# A minibinder for a bacterial protein-tyrosine-phosphatase

The surface this binder covered, on a bacterial protein-tyrosine-phosphatase, mixed aromatic rings with charged side chains. Tyrosines and a tryptophan offered broad faces to pack against, arginines supplied positive charge, and a loop presented glutamate and aspartate.

Target sequence: MNIIFVCYGNICRSTMAEFMMKHYVKKRGLEELYHIESAGTSRENLGDDTYYRAQQTLREHNIPYQKRRARQINQQDYEFFDYILCMDDNNLYTLKYMFNGDSFKKCHKIMSFSGSADDVADPWYTRNFEKTFEDLELGINAFLDKMEESGAHKN

Starting minibinder, 68 residues: DELAEMIEEAEEILDELREHPGHPEFVELFKRAYRAYQQGNYREARRIFREFLRRVRELLKALREEAQ

A model of the two together, with the target as the first chain:
Amino acid sequence: MNIIFVCYGNICRSTMAEFMMKHYVKKRGLEELYHIESAGTSRENLGDDTYYRAQQTLREHNIPYQKRRARQINQQDYEFFDYILCMDDNNLYTLKYMFNGDSFKKCHKIMSFSGSADDVADPWYTRNFEKTFEDLELGINAFLDKMEESGAHKN
Amino acid sequence: DELAEMIEEAEEILDELREHPGHPEFVELFKRAYRAYQQGNYREARRIFREFLRRVRELLKALREEAQ
């Protein structure tokens, strides 16, 4: 199953989500079933590593992470990934615009899997990276639970 | 180093000003400076962080005057 996390800049929310999900699938013994990446809707931070406060939050929660470079999501990504998991309504609107209305219905807010219409708020503005982590933890684990319920993890 | 200290100071200021109506513009200015820093454009990063701090000082002065 091919998963890409998307936020605006690809240095905070989507990077945290990528490393968190990689860790959670490994802990569940599902690592071989998932291909996980992240990207941004914008080119604003092209080539930049994960923001240092996002790295700090991952360390505080014992989530492994590594150097990577921010990139913008493109049409090839839309075709390849099964799920495009974004953070907020603005991300979702932008993705639908970029990909001609998302006719294959690949784009979802991550929190929608927990039954919520809420955003994962942008920590650039909330200044609360811990809340971002908590929201992502809830949404990612809800996604994985839903995939298990649908039979995606069989065999 | 000096630039790392400027970044940390600016981060603390962004945290302190999170409720101010001008906060989004300060965030955007910080992002530009941090990106220059990430790219190794240290002269440009310093220039932008100094502008950030100058605007913060002007804001704080204005807030003090309103409180009086």

The binder's first helix lay against target Tyr51, Tyr52, Arg53 and Arg127. Its second helix shared Tyr51 and Tyr52, crossed target Trp124 and Tyr125, and reached the acidic loop at Glu44 and Asp48. All structures and outcomes here were predicted by computation, not measured. Each variant was made from the best design so far, called the baseline, and compared with it. Mutations always refer to the binder.

1. The variant p.Leu14Ala/p.Pro24Leu/p.Arg35Ile ranked far lower than the starting design. Originally, Leu14 had packed against target Arg127, Pro24 had grazed target Tyr125, and Arg35 had rested on target Glu44 and hydrogen-bonded to its backbone. The variant could not be placed reliably, so its contacts were unknown. Alanine offers less packing surface and an isoleucine side chain cannot hydrogen-bond, but no single mutation could be blamed.

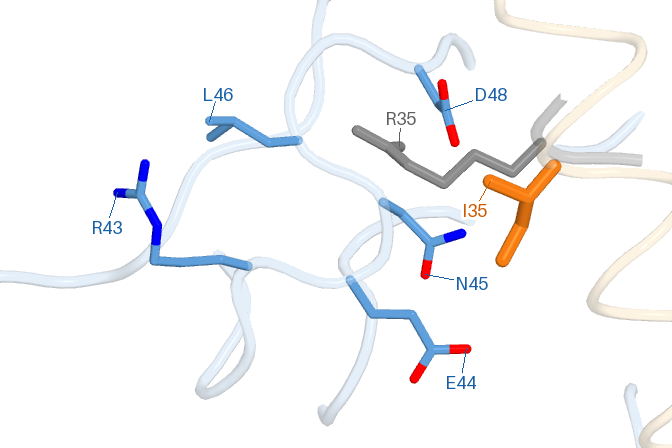
The p.Arg35Ile site, with the old side chain in gray, the new one in orange, and target Arg43, Glu44, Asn45, Leu46 and Asp48 in blue. These views use one predicted model apiece and draw its polar contacts as dashes; the description keeps to bonds found in a majority of the models.

2. With p.Asp15Gly, predicted affinity decreased. Asp15, in the first helix, had formed salt bridges with target Arg53 and Arg127, whereas glycine only brushed Arg127. Removing a negative partner for those arginines probably explained the drop, and glycine's flexibility may also have loosened the helix.

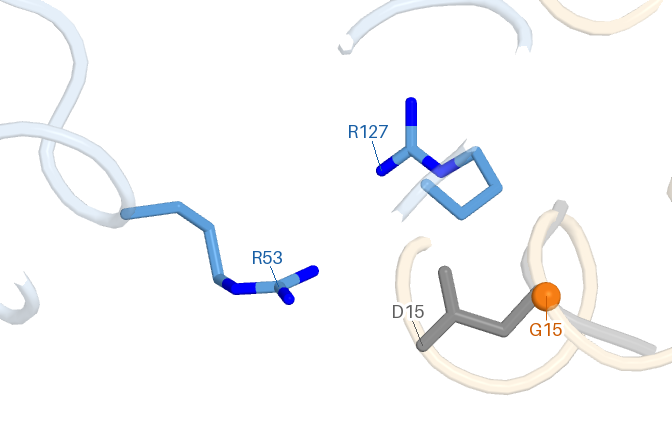
The p.Asp15Gly site with target Arg53 and Arg127.

3. The modelled interface deteriorated with p.His23Trp/p.Val27Leu. These larger second-helix residues kept their predecessors' target partners: Tyr125 and Arg127 for position 23, Trp124 and Tyr125 for position 27. Elsewhere, binder Tyr34 gained a hydrogen bond to the backbone of target Tyr52, but binder Glu28 lost its bond to target Tyr125 and binder Glu11 stopped packing against target Tyr51. The extra bulk may have shifted how the binder sat.

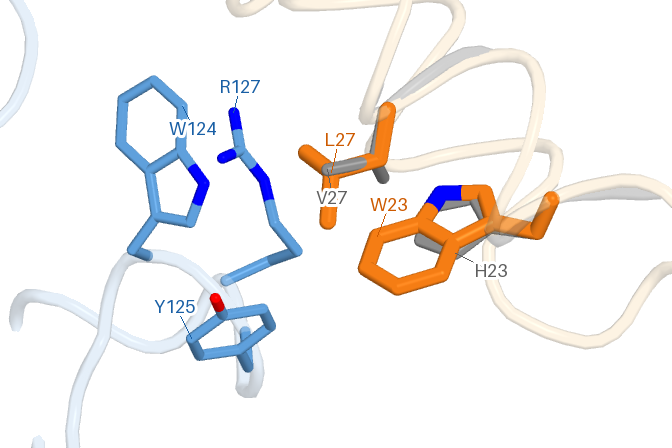
The p.His23Trp/p.Val27Leu sites with target Trp124, Tyr125 and Arg127, the old binder laid onto the new pose.

4. Predicted affinity decreased sharply for p.Leu14Asn/p.Asp15Tyr. In the baseline, Leu14 lay against target Arg127 while Asp15 paired with that arginine and target Arg53. No trustworthy arrangement emerged for the variant. Giving up a hydrophobic side chain and a negative charge together plausibly left the first helix poorly matched to the arginines.

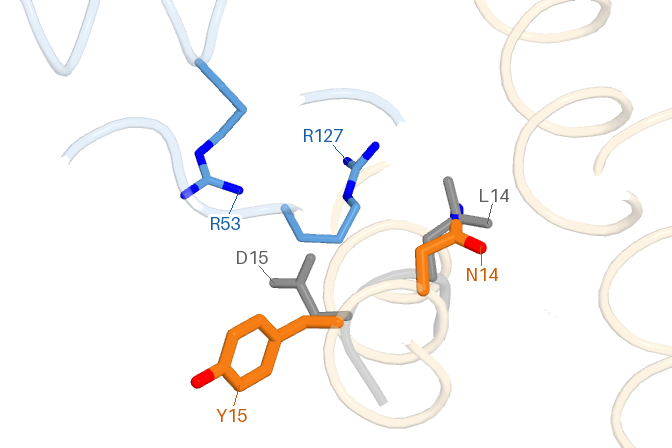
The p.Leu14Asn/p.Asp15Tyr sites with target Arg53 and Arg127.

5. Another first-helix pair, p.Ile7Lys/p.Glu11Asp, ranked lower. Ile7 had packed against target Tyr52, which lysine hardly reached. Asp11 kept glutamate's salt bridges to target Arg53 and Arg127 and its hydrogen bond to Tyr51, and added a bond to Tyr52, but it lost the packing against Tyr51, Tyr52 and Arg53. Polar contacts apparently did not make up for reduced packing, though the two mutations' effects could not be separated.

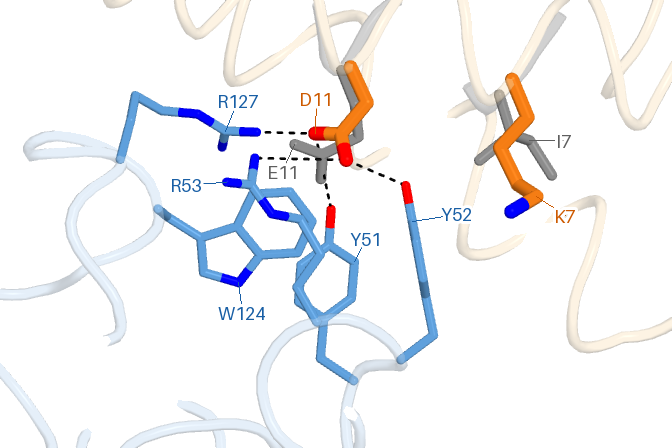
The p.Ile7Lys/p.Glu11Asp sites with target Tyr51, Tyr52, Arg53, Trp124 and Arg127.

6. With p.Glu11Ser, predicted affinity increased, and this variant replaced the starting design as the baseline. Serine gave up glutamate's salt bridges, packing and bond to target Tyr51, and instead hydrogen-bonded to target Tyr52, Arg53 and Arg127. Binder Tyr34 gained a bond to the Tyr52 backbone, and binder Glu28 no longer sat near the like charge of target Glu44. A compact hydroxyl may have fitted this spot better than either acidic side chain, despite the neighboring arginines.

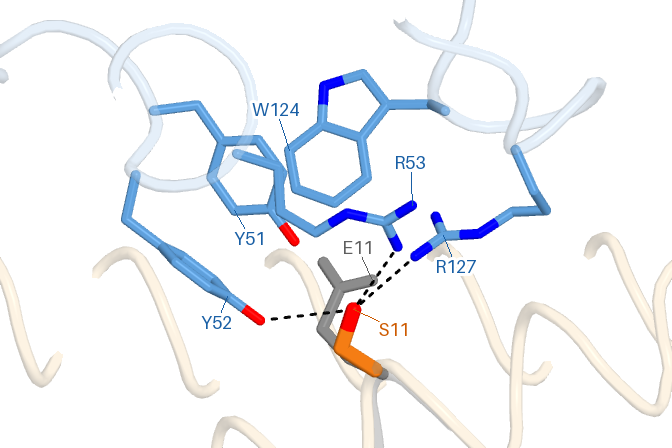
The p.Glu11Ser site with target Tyr51, Tyr52, Arg53, Trp124 and Arg127.

7. The mutation p.Glu8Arg left the ranking essentially unchanged and was not kept. Glutamate and arginine alike only skimmed target Tyr52 from the first helix, so the charge reversal seemed to have little to act on.

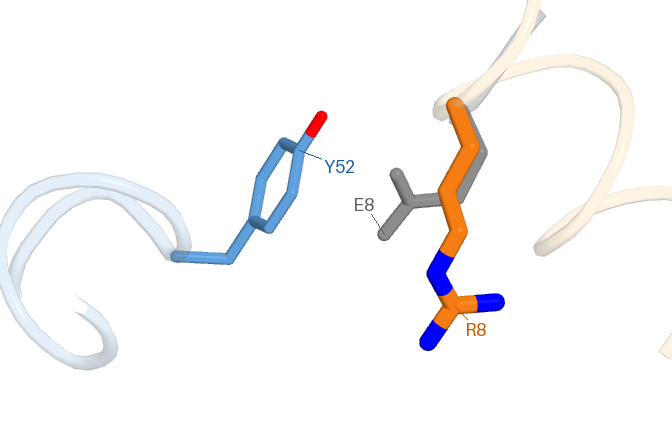
The p.Glu8Arg site with target Tyr52.

8. The combination p.Glu8Arg/p.His23Phe/p.Gln39Arg ranked higher and became the baseline. Arg8 now packed against target Tyr52, and Phe23 kept histidine's contacts with target Tyr125 and Arg127. Where Gln39 had scarcely met target Asp48, Arg39 formed a salt bridge with it and hydrogen-bonded to the backbone of target Glu44. Binder Arg35 lost its own bond to that backbone, while binder Arg18 gained contact with target Thr126. Extra positive charge at the acidic loop was a plausible source of the gain, but Arg39 was never tested alone.

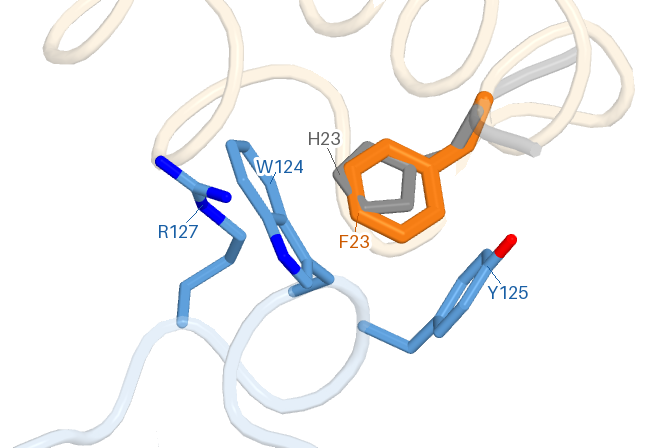
The p.His23Phe site with target Trp124, Tyr125 and Arg127.

9. The variant p.Phe23Leu/p.Gln38Ala ranked lower. Leu23 held on to target Tyr125 but not Arg127. Gln38 had lain against target Asp48 and hydrogen-bonded to the Asp49 backbone, whereas alanine made no lasting contact. Binder Pro24 settled onto Tyr125, but binder Arg18 left target Thr126 and binder Tyr34 lost its bond to target Tyr52. Either mutation could have contributed, with alanine probably too short to reach the loop.

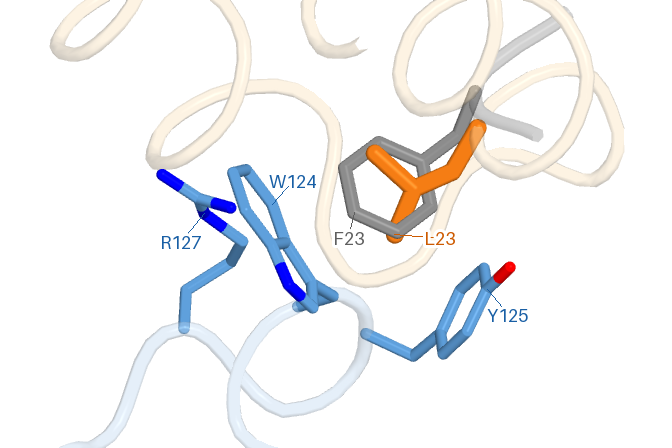
The p.Phe23Leu site with target Trp124, Tyr125 and Arg127.

10. With p.Val27Asn, the modelled interface deteriorated severely. Valine had nestled against target Trp124 and Tyr125, and asparagine traded that packing for a hydrogen bond to the Trp124 backbone. Binder Glu28 lost its bond to Tyr125, and new polar contacts from binder Ser11 and Lys31 did not rescue the design. These aromatic rings appeared to need a nonpolar neighbor more than additional hydrogen bonds.

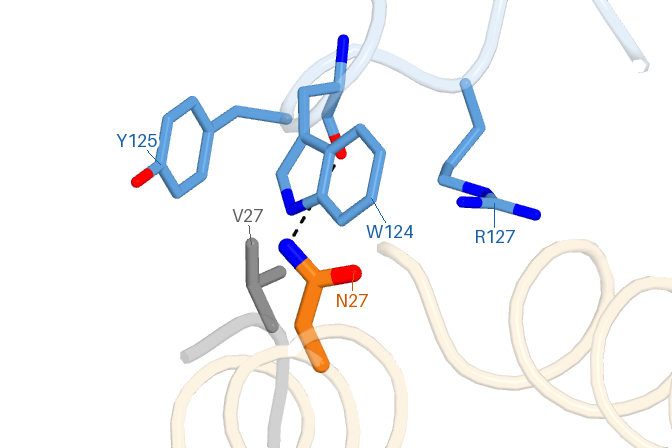
The p.Val27Asn site with target Trp124, Tyr125 and Arg127.

11. The triple mutation p.Arg18Gln/p.Phe23Gln/p.Gln38Tyr brought a large decrease in predicted affinity. Arg18, in a binder loop, had packed against target Thr126 and Arg127, Phe23 had contacted target Tyr125 and Arg127, and Gln38 had engaged target Asp48 and Asp49. The variant's placement was too uncertain to read contacts from. Lost packing or a bulky ring beside the acidic loop remained possible causes.

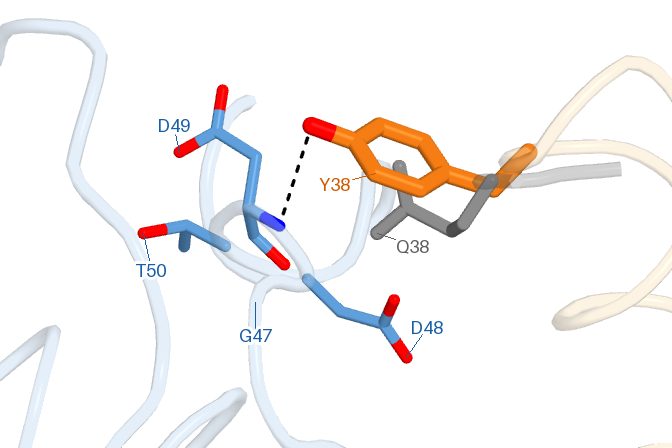
The p.Gln38Tyr site with target Gly47, Asp48, Asp49 and Thr50.

12. On its own, p.Gln38Thr ranked lower. Threonine hydrogen-bonded to target Asp48, but lacked glutamine's packing against that residue and its bond to the Asp49 backbone. Being polar was apparently not enough here, and glutamine's longer reach probably mattered.

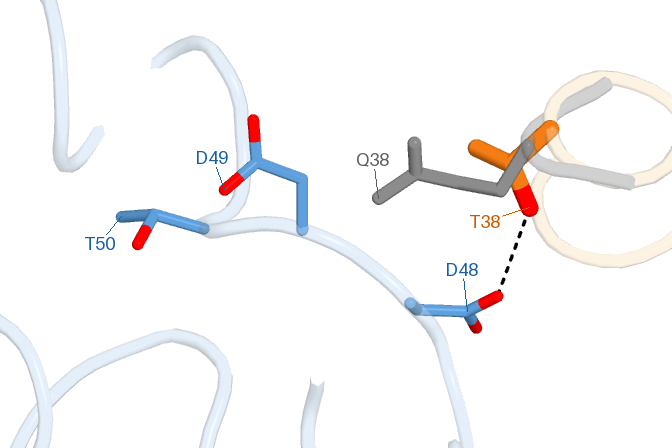
The p.Gln38Thr site with target Asp48, Asp49 and Thr50.

13. With p.Phe23Leu/p.Leu29Ile, the modelled interface improved, and both mutations entered the baseline. Leu23 again kept target Tyr125 and released Arg127, while position 29 had no persistent target contact before or after. Binder Ser11 gained a backbone hydrogen bond to Arg127, and binder Arg18 lost target Thr126. These contacts did not clearly explain the gain. The result did suggest that losing Gln38 had been the main problem in variant 9, which also carried Leu23.

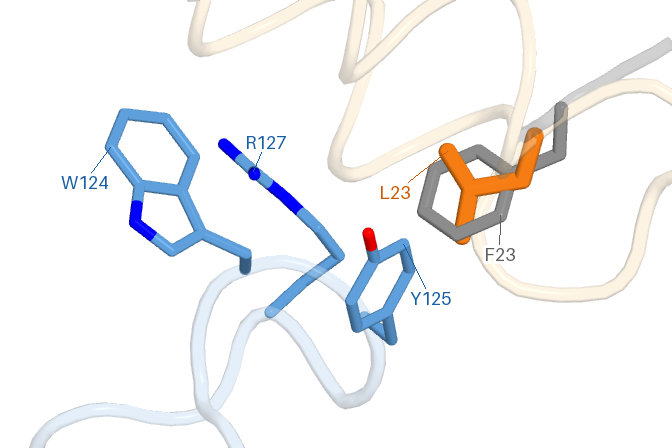
The p.Phe23Leu site alongside target Trp124, Tyr125 and Arg127.

14. The charge-preserving pair p.Asp15Glu/p.Lys31Arg ranked far lower. In the baseline, Asp15 formed salt bridges with target Arg53 and Arg127, and Lys31 lay against target Trp124. The prediction gave no dependable pose for the variant. Side-chain length or shape therefore seemed to matter at one or both positions, beyond charge alone.

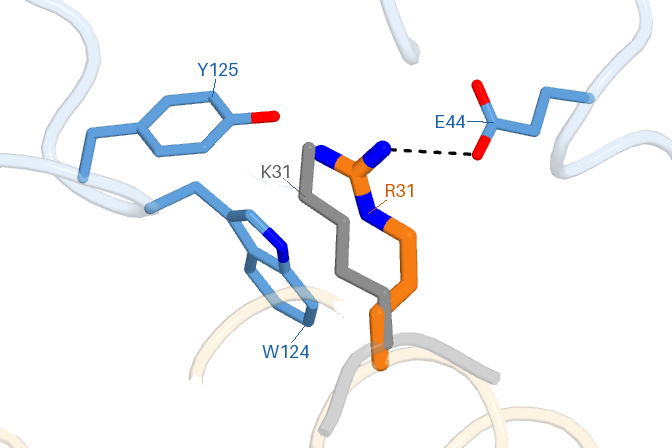
The p.Lys31Arg site with target Glu44, Trp124 and Tyr125.

15. Predicted affinity decreased steeply with p.Glu28Arg/p.Arg35Leu. Glu28 had hydrogen-bonded to target Tyr125 while again sitting near the like charge of target Glu44; arginine removed that repulsion but found no steady partner. Leu35 lost arginine's packing and salt bridge with Glu44, only grazing target Ile11, Glu44, Asn45 and Asp48. Binder Gln38 also stopped packing against Asp48. The lost contacts probably outweighed any relief of repulsion.

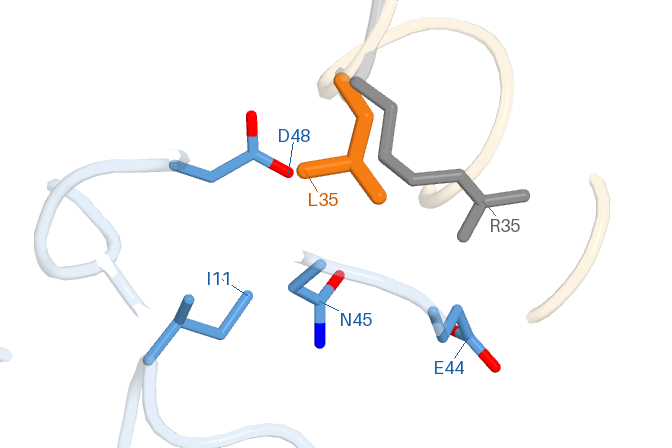
The p.Arg35Leu site with target Ile11, Glu44, Asn45 and Asp48.

16. The variant p.Arg8Tyr/p.Phe30Asn ranked much lower. Tyr8 packed against target Tyr52 as arginine had. Phe30 had spanned target Tyr51 and Trp124 from the second helix, but asparagine reached only Trp124, and binder Gln38 lost its packing against target Asp48. Removing the ring that linked the target's aromatics was the likelier cause, although neither mutation was isolated.

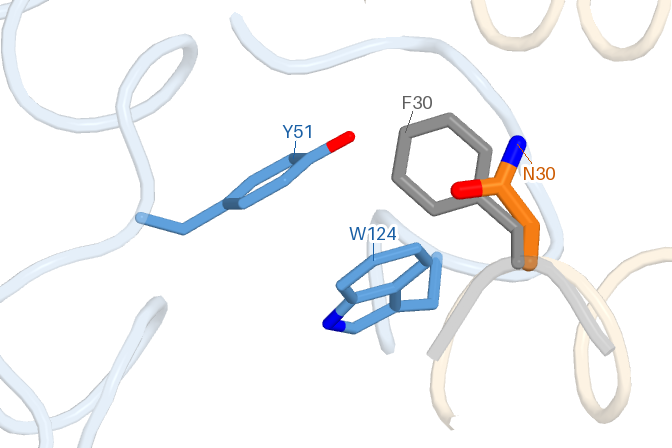
The p.Phe30Asn site with target Tyr51 and Trp124.

The best design was variant 13, which ranked far higher than the start and had a confidently predicted interface. Relative to the starting sequence, it carried p.Glu8Arg/p.Glu11Ser/p.His23Leu/p.Leu29Ile/p.Gln39Arg.

Final sequence: DELAEMIREASEILDELREHPGLPEFVEIFKRAYRAYQRGNYREARRIFREFLRRVRELLKALREEAQ

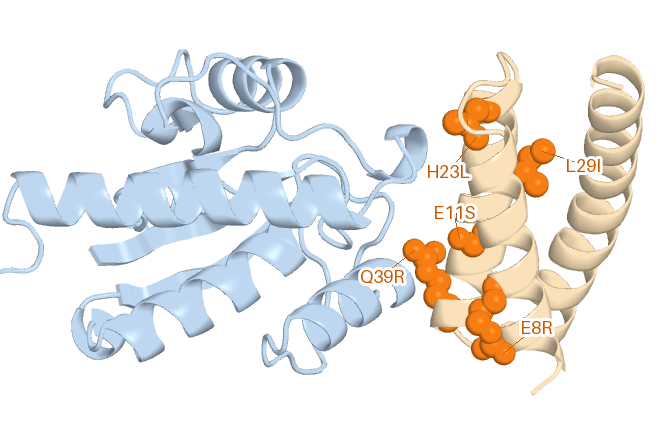
The whole final complex, with the target in pale blue, the binder in pale orange, and side chains that differ from the start as orange spheres.

Along the binder's first helix, the predictions favored a small hydrogen-bonding serine at position 11 and an aspartate at 15, both facing target Arg53 and Arg127. Around them, binder Ile7 and Arg8 covered target Tyr52, and binder Leu14 and the loop residue Arg18 lay against Arg127.

Over the target's aromatic rings, the predictions favored nonpolar packing from the second helix. The evidence was clearest for valine at 27, while phenylalanine at 30 and leucine at 23 were supported only by combined mutations. Binder Glu28, Lys31 and Tyr34 completed this face. At the target's acidic loop, the favored side chains were long and polar or positive: glutamine at 38 and arginines at 35 and 39.

The predictions argued against putting asparagine on the aromatic patch, removing the charge at 15, or shortening the side chain at 38. Combined mutations also cautioned against extra bulk at 23 and 27, hydrophobic replacements at 35, and assuming that a swap is safe because it preserves charge.